Client: My target is a bacterial Activator of Hsp90 ATPase homologue 1/2-like C-terminal domain-containing protein: MILARESNPEREVVITRLIDVPRERLFRAWTDPVHLMKWWGPHGFTVPVCELDLRPGGAYRIVMRGPDGTDYPVKGVYREIAPPERLVMTDNCSELPEQWHDQLNPGRDRVAGRPALETLSTVIFEQQGERTKLTIRSLFKSASLRDAMVGMGRIEGWTESLEKLESLLAPEKAA

The starting design is a 73-residue minibinder: SDRFIYVDIEGDFSKEEIREIAFSVLDKIMDDNSNISIFVLDLDDDYDLIAYLSYGKGSYKYYLNDELIEEYR

Predicted complex (target, then binder):
């Protein structure tokens, strides 16, 4: 069976933001672990682990630490790295704490094993003068997973992370 | 503009058949003004990405099982 379609809004989240830096700087913020560890995660989170094997098929691992000290490990694999315009990678949330999985799916069957949480993300950096139109497109394995992740604040989490990123890359203000 | 095509497959396909699927989709939608990403997802393996074809500005890159297999510039 073969099914091809151009969009899949039931299984996707798309975030678009115009950012006041050239795309080369923004791309580096995604691909240099020193930068990435400073902005990745919502407000109040830190990143004690940020390991990137930046090549197609290379693995990455990011551990976020919340304000209460809880660790949220995420891992994935790069599929395409096209500087300075595009990244395609997977992310896998299976290693997140049990309470996170309980909130995501309150009726889950713990005996049936871990849920399939892998997401395919495409990050696009489009140059618009001195600014970049950033698009983050995430494809979920099901509509129900997409809806559950949105209900848990995935869009707000990205918004807060991108606020941190903009602050990291902003020029010093003249006061 | 960027265009994203999701190709779900189910059943046994050879590496050559998977390639033919991806490039056949590209041939049907190719547009000089678009960047096109084609994701081939394997339903039998929990929708894993088995092939990725990126096209833009007359060039393409084709990946199979996370390895760059073909490139034209």
């Amino acid at each position: 069976m073969i099914l091809a379609r151009e969009s899949n809004p039931e299984r996707e989240v798309v975030i678009t933001r115009l950012i006041d830096v050239p795309r080369e700087r923004l791309f580096r913020a995604w691909t240099d672990p020193v930068h990435l560890m400073k902005w990745w995660g919502p407000h109040g989170f830190t990143v004690p682990v940020c390991e990137l094997d930046l090549r197609p098929g290379g693995a990455y691992r990011i551990v976020m630490r919340g304000p209460d000290g809880t660790d949220y490990p995420v891992k994935g694999v790069y599929r395409e790295i096209a500087p300075p315009e595009r990244l395609v990678m997977t992310d896998n949330c299976s290693e997140l704490p049990e309470q996170w999985h309980d909130q995501l799916n309150p009726g889950r069957d713990r005996v049936a094993g871990r849920p399939a949480l892998e997401t395919l993300s495409t990050v696009i950096f489009e140059q618009q003068g001195e600014r970049t139109k950033l698009t983050i497109r995430s494809l979920f394995k099901s509509a129900s997973l997409r809806d559950a992740m949105v209900g848990m604040g995935r869009i707000e989490g990205w918004t807060e992370s991108l606020e941190k990123l903009e602050s990291l890359l902003a020029p010093e203000k003249a006061a | 503009s960027d265009r994203f095509i999701y190709v779900d497959i189910e059943g046994d396909f050879s590496k050559e058949e998977i390639r033919e699927i991806a490039f056949s989709v590209l041939d049907k939608i190719m547009d000089d003004n678009s960047n096109i990403s084609i994701f081939v997802l394997d339903l039998d393996d929990d929708y894993d990405l088995i092939a990725y074809l990126s096209y833009g500005k007359g060039s393409y890159k084709y990946y199979l099982n996370d390895e760059l297999i073909e490139e034209y510039r």

Where does it sit?

Consultant: The binder's first strand pairs with the target's N-terminal strand through backbone hydrogen bonds to Met1, Leu3 and Arg5. Its other strands cover a target sheet where the nonpolar Val88 and Leu120 lie among charged residues such as Arg79, Glu80, Arg86 and Lys141. All structures and effects here come from a prediction model, so real binding may differ.

Client: What does Y47D do in the binder's third strand?

Consultant: Predicted binding is about the same. Tyr47 rests against the target's Arg11, and aspartate keeps that contact without forming a salt bridge. The aromatic ring seems dispensable, but the mutation offers no advantage, so the starting design remains the baseline.

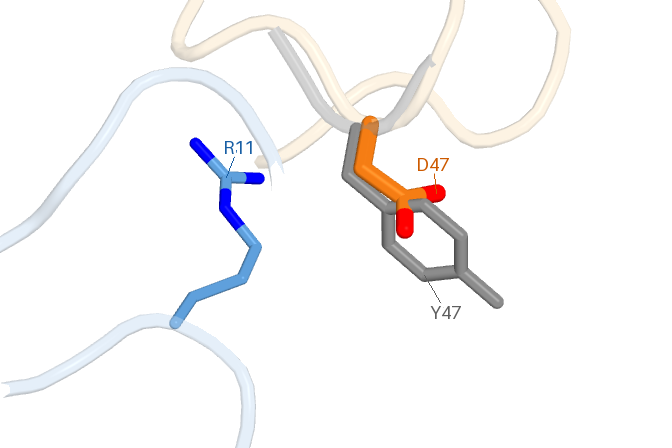
Y47D beside target Arg11, with the old binder laid onto the new pose, the old side chain gray, the new one orange and target residues blue. Only one of the repeated predictions is pictured each time, with dashes for its possible hydrogen bonds; some don't hold up in repeat predictions, and the text doesn't count them.

Client: And V7I, in the first strand?

Consultant: It leaves predicted binding essentially unchanged. Val7 only grazes the target's Ile2, Leu3 and Ala4, while the larger isoleucine settles against Ala4. That extra contact apparently adds little, and valine stays.

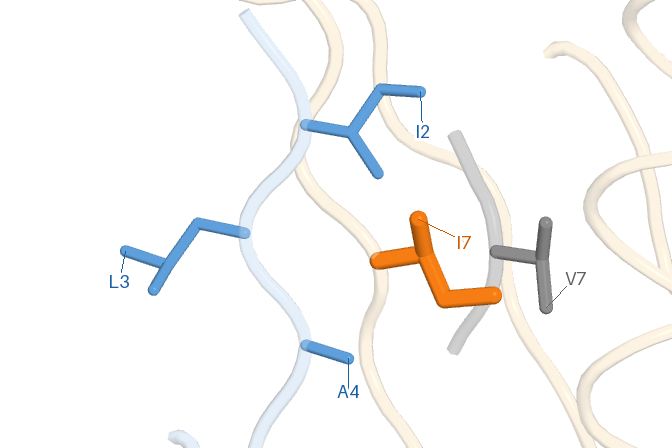
V7I with target Ile2, Leu3 and Ala4.

Client: How does the loop mutation D66S fare?

Consultant: Predicted binding is stronger. Asp66 touches the target's Gly57 and forms a salt bridge with Arg79, whereas serine lies against Arg79 and hydrogen bonds to it. Elsewhere, binder Arg3 gains contact with target Glu6, and binder Asp2 loses its salt bridge to target Arg86. A small neutral group may suit this spot because it costs less to take out of water than a charge. D66S joins the baseline.

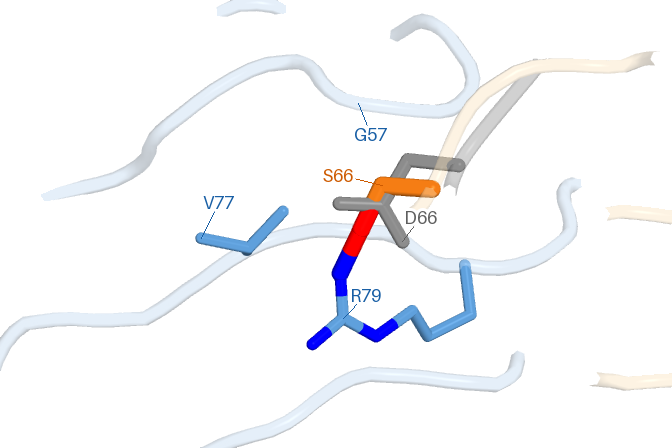
D66S with target Gly57, Val77 and Arg79.

Client: What about S54R, in the third strand?

Consultant: This design has much stronger predicted binding. Ser54 hydrogen bonds to the target's Glu80 and Arg86. Arginine gives up those bonds and lies against Arg86, putting positive charges close together, so the local contacts don't readily explain the gain.

Changes elsewhere may contribute. Binder Phe4 gains a backbone hydrogen bond with target Ser7, binder Tyr6 also meets Ser7, and binder Asp48 forms a salt bridge with target Arg79, although binder Ser66 loses some contact there. The baseline is now D66S/S54R.

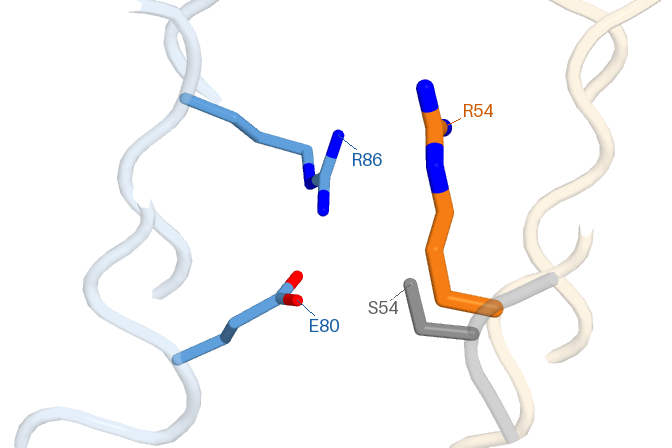
S54R with target Glu80 and Arg86.

Client: What happens with Y63H, in the fourth strand?

Consultant: Predicted binding becomes much weaker. Tyr63 lies against the target's Pro56 and Glu80, but histidine reaches only Glu80, and binder Tyr6 loses contact with target Ser7. Aromatic rings often stack well on proline, and the smaller, more polar histidine probably covers that surface poorly. Tyrosine stays.

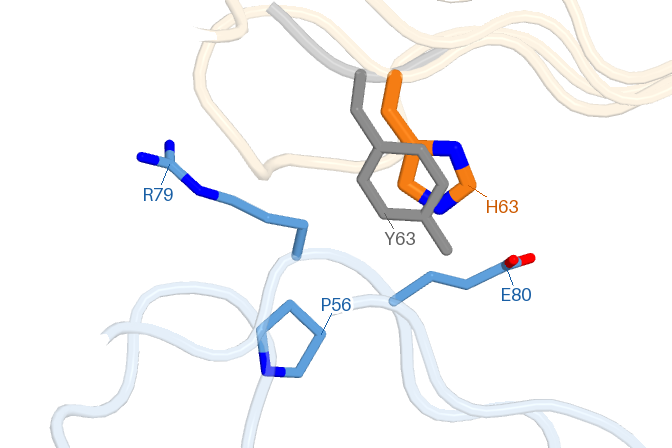
Y63H with target Pro56, Arg79 and Glu80.

Client: And D8G, in the first strand?

Consultant: The result is far weaker predicted binding. Glycine preserves the backbone hydrogen bond with target Leu3 but cannot replace Asp8's salt bridge to target Arg11. Binder Phe39 also loses contact with target Val88. Both the missing charge and glycine's flexibility, which tends to destabilize strands, could be responsible. The baseline keeps Asp8.

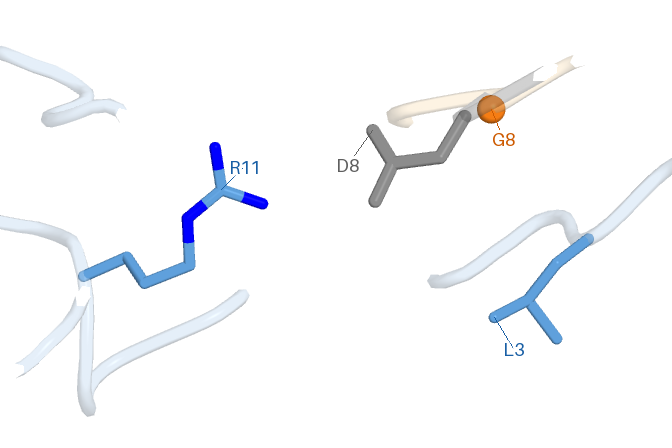
D8G with target Leu3 and Arg11.

Client: How does F4I, on the same strand, compare?

Consultant: Binding is predicted to be weaker. Phe4 spreads across the target's Thr122, Ile124 and Arg137, and its backbone bonds to Ser7. Isoleucine loses that bond and only brushes the target's Arg5, Glu6, Ser7 and Arg137. Being hydrophobic seems insufficient without the ring's reach and flat face, so Phe4 remains.

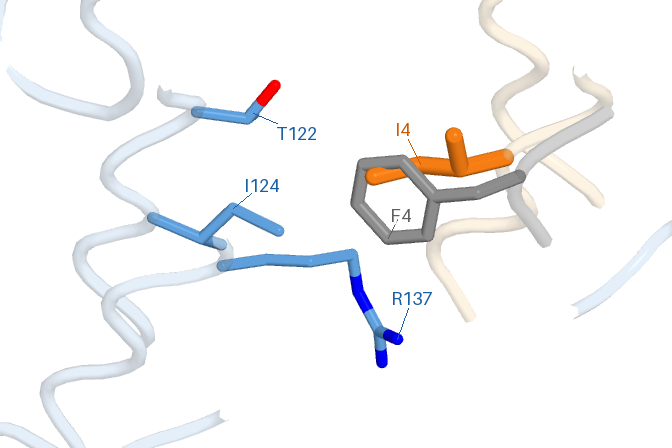
F4I with target Thr122, Ile124 and Arg137.

Client: What about F4E?

Consultant: Predicted binding is far weaker than the baseline's. Glutamate retains the backbone bond to target Ser7 and makes a salt bridge with Arg137, while binder Ser37 gains a hydrogen bond to target Arg86. However, the ring's contacts disappear, and the new negative charge sits near target Glu12. The polar gains apparently cannot pay for those costs, and the mutation is dropped.

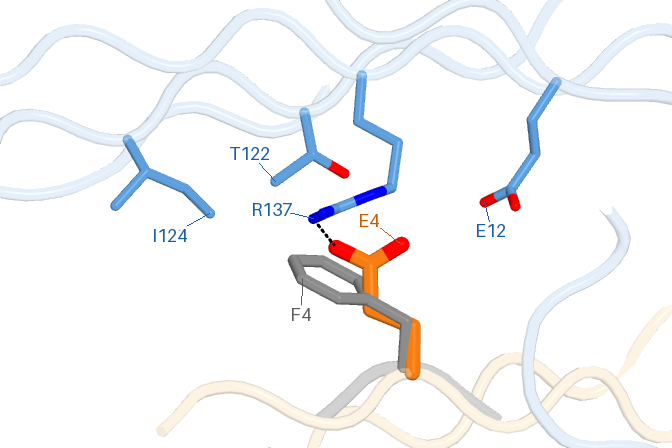
F4E with target Glu12, Thr122, Ile124 and Arg137.

Client: What does F39L do in the second strand?

Consultant: It makes predicted binding much weaker. Phe39 covers the target's Val88 and Leu120, whereas leucine merely skims Thr122. Other contacts shift too: binder Leu41 picks up target Leu120, for example, and binder Asp8 loses its salt bridge to target Arg11. Leucine is probably too small to fill this nonpolar patch, so phenylalanine is retained.

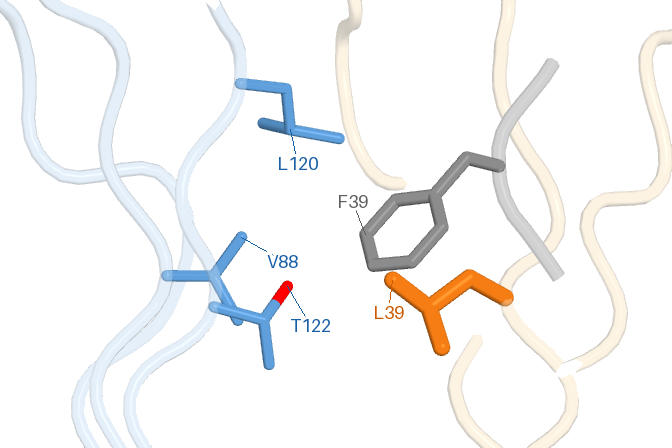
F39L with target Val88, Leu120 and Thr122.

Client: And D48K, in the third strand?

Consultant: Here predicted binding is stronger. Asp48 has a salt bridge with target Arg79 but sits near the target's negatively charged Glu118. Lysine gives up the bridge and rests against Glu118. Next door, binder Leu49 gains contact with target Thr90 and a backbone hydrogen bond to Glu118. Relieving the repulsion plausibly lets this stretch settle closer. The baseline becomes D66S/S54R/D48K.

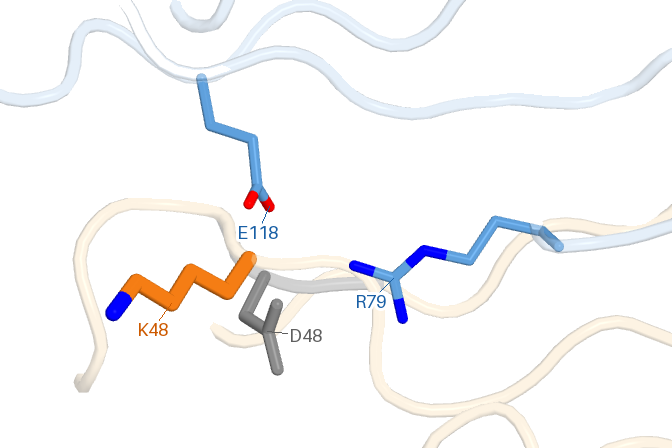
D48K with target Arg79 and Glu118.

Client: What comes of E10R, in the first strand?

Consultant: There is no appreciable change in predicted binding. Glutamate and arginine both touch target Met1 and pair with its backbone. That interaction seems indifferent to side-chain charge, and Glu10 stays.

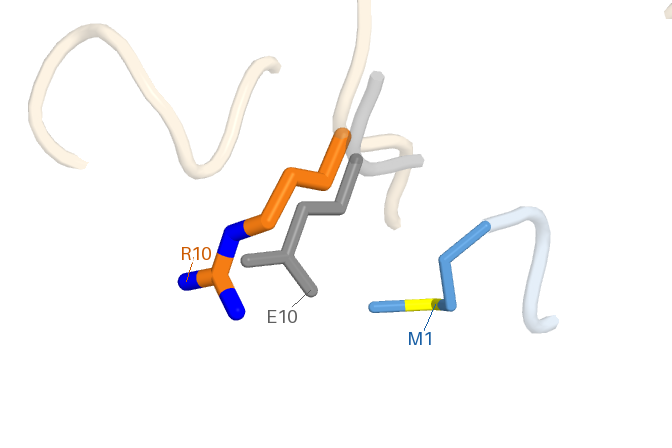
E10R with target Met1.

Client: How does R54S fare on this baseline?

Consultant: Predicted binding is weaker. Serine recovers its hydrogen bonds to the target's Glu80 and Arg86, replacing arginine's close contact with Arg86. Arginine is thus favored with either Asp48 or Lys48 in the binder. Its larger contact surface may outweigh the like charges, though the reason remains uncertain. Arg54 is kept.

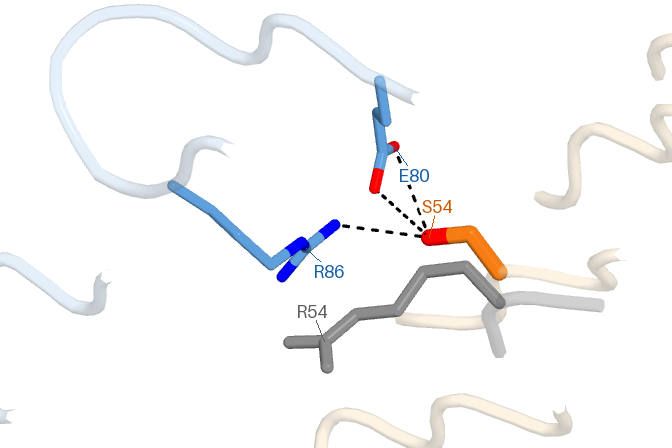
R54S with target Glu80 and Arg86.

Client: What about I21T, in the helix?

Consultant: Predicted binding holds about level. Ile21 touches the target's Ile2, and the smaller, more polar threonine still does, which may be why it is tolerated. The baseline is unchanged.

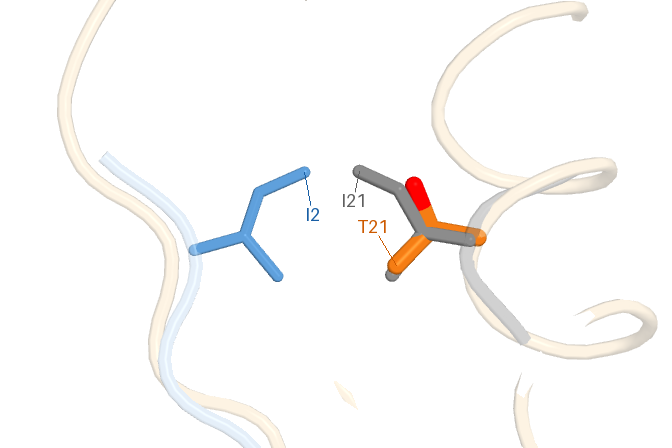
I21T with target Ile2.

Client: And I5V, in the first strand?

Consultant: This design roughly matches the baseline in predicted binding. Either side chain meets target Glu6, suggesting that isoleucine's extra carbon matters little. Binder Leu49 loses its backbone hydrogen bond to target Glu118 without an evident penalty. Ile5 stays.

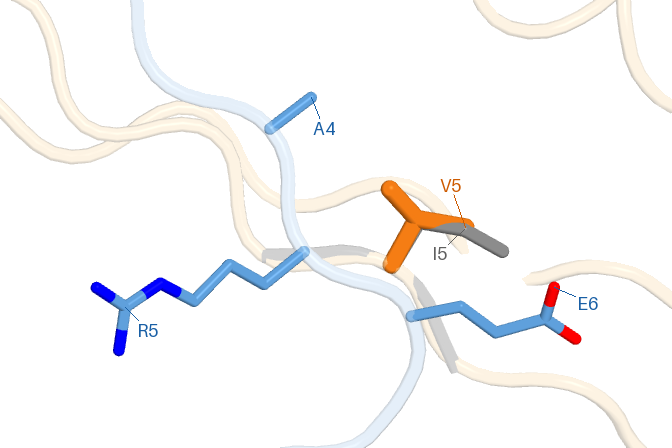
I5V with target Ala4, Arg5 and Glu6.

Client: What does K48N do?

Consultant: It gives weaker predicted binding. Asparagine trades lysine's contact with target Glu118 for a hydrogen bond to target Lys141. Binder Asp46 exchanges its salt bridge to Lys141 for a backbone hydrogen bond, and binder Leu49 loses its links to the target's Thr90 and Glu118. Simply avoiding a negative charge therefore seems insufficient to match lysine, whose length or positive charge probably helps. Lys48 remains.

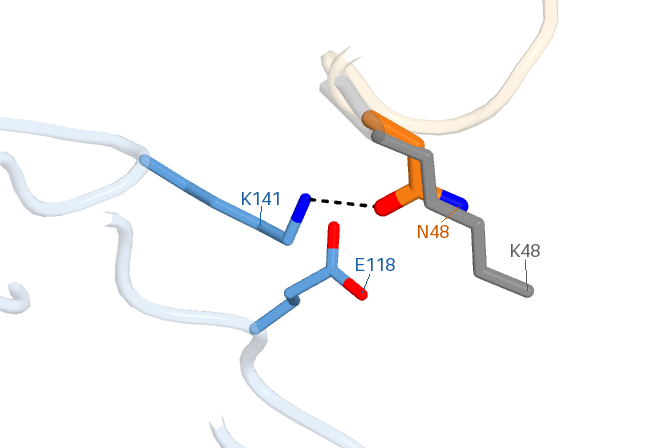
K48N with target Glu118 and Lys141.

Client: How about L49F, in the third strand?

Consultant: Predicted binding comes out weaker. Phenylalanine keeps leucine's contacts with the target's Arg79, Thr90 and Glu118 and adds Leu120, while binder Leu41 reaches target Leu139. These contacts don't explain the loss, though the bulkier ring might strain the fit. Leucine is retained.

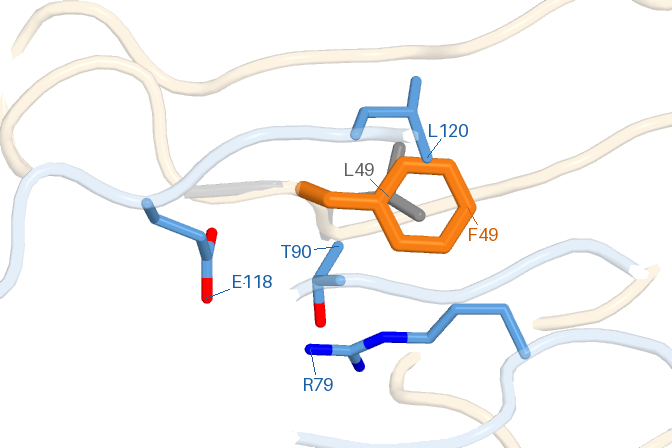
L49F with target Arg79, Thr90, Glu118 and Leu120.

Client: Which design is best overall?

Consultant: It is D66S/S54R/D48K, with much stronger predicted binding than the start and a confidently modelled interface: SDRFIYVDIEGDFSKEEIREIAFSVLDKIMDDNSNISIFVLDLDDDYKLIAYLRYGKGSYKYYLNSELIEEYR

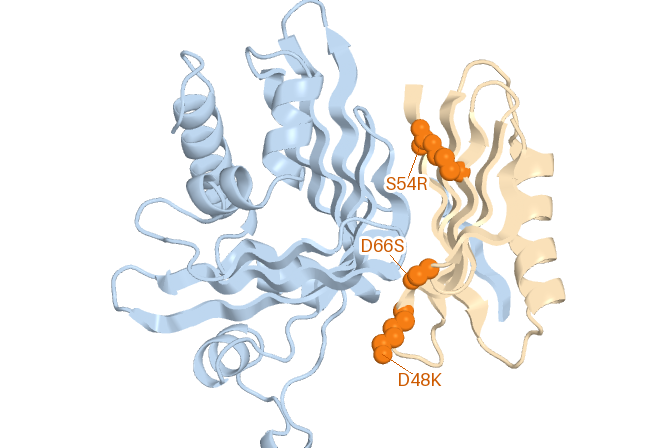
The final complex, with the target pale blue, the binder pale orange and the side chains changed by D66S/S54R/D48K as orange spheres.

Client: What does this target want from a binder?

Consultant: The predictions favor a strand paired with the target's N-terminal strand, supported by large aromatic side chains. Binder Phe4 lies over the target's Thr122 and Arg137, Phe39 over its Val88 and Leu120, and Tyr63 over its Pro56 and Glu80. Binder Asp8 supplies a negative partner for target Arg11. The binder's Tyr6 and Tyr52 also sit in the interface, but their importance is untested.

Around the charged parts of the site, the predictions prefer long, positive side chains at binder positions 48 and 54, beside the target's Glu118 and Arg86 respectively, and a small, neutral serine at 66, beside its Arg79. Binder positions 5, 7, 10, 21 and 47 tolerate the mutations tried without benefiting.

They argue against smaller replacements for the aromatics at binder positions 4, 39 and 63, glycine at 8, aspartate or asparagine at 48, phenylalanine at 49 and serine at 54. Overall, they favor keeping the aromatic contacts intact and matching each polar side chain to all its neighbors, since an added salt bridge or hydrogen bond can come with weaker predicted binding.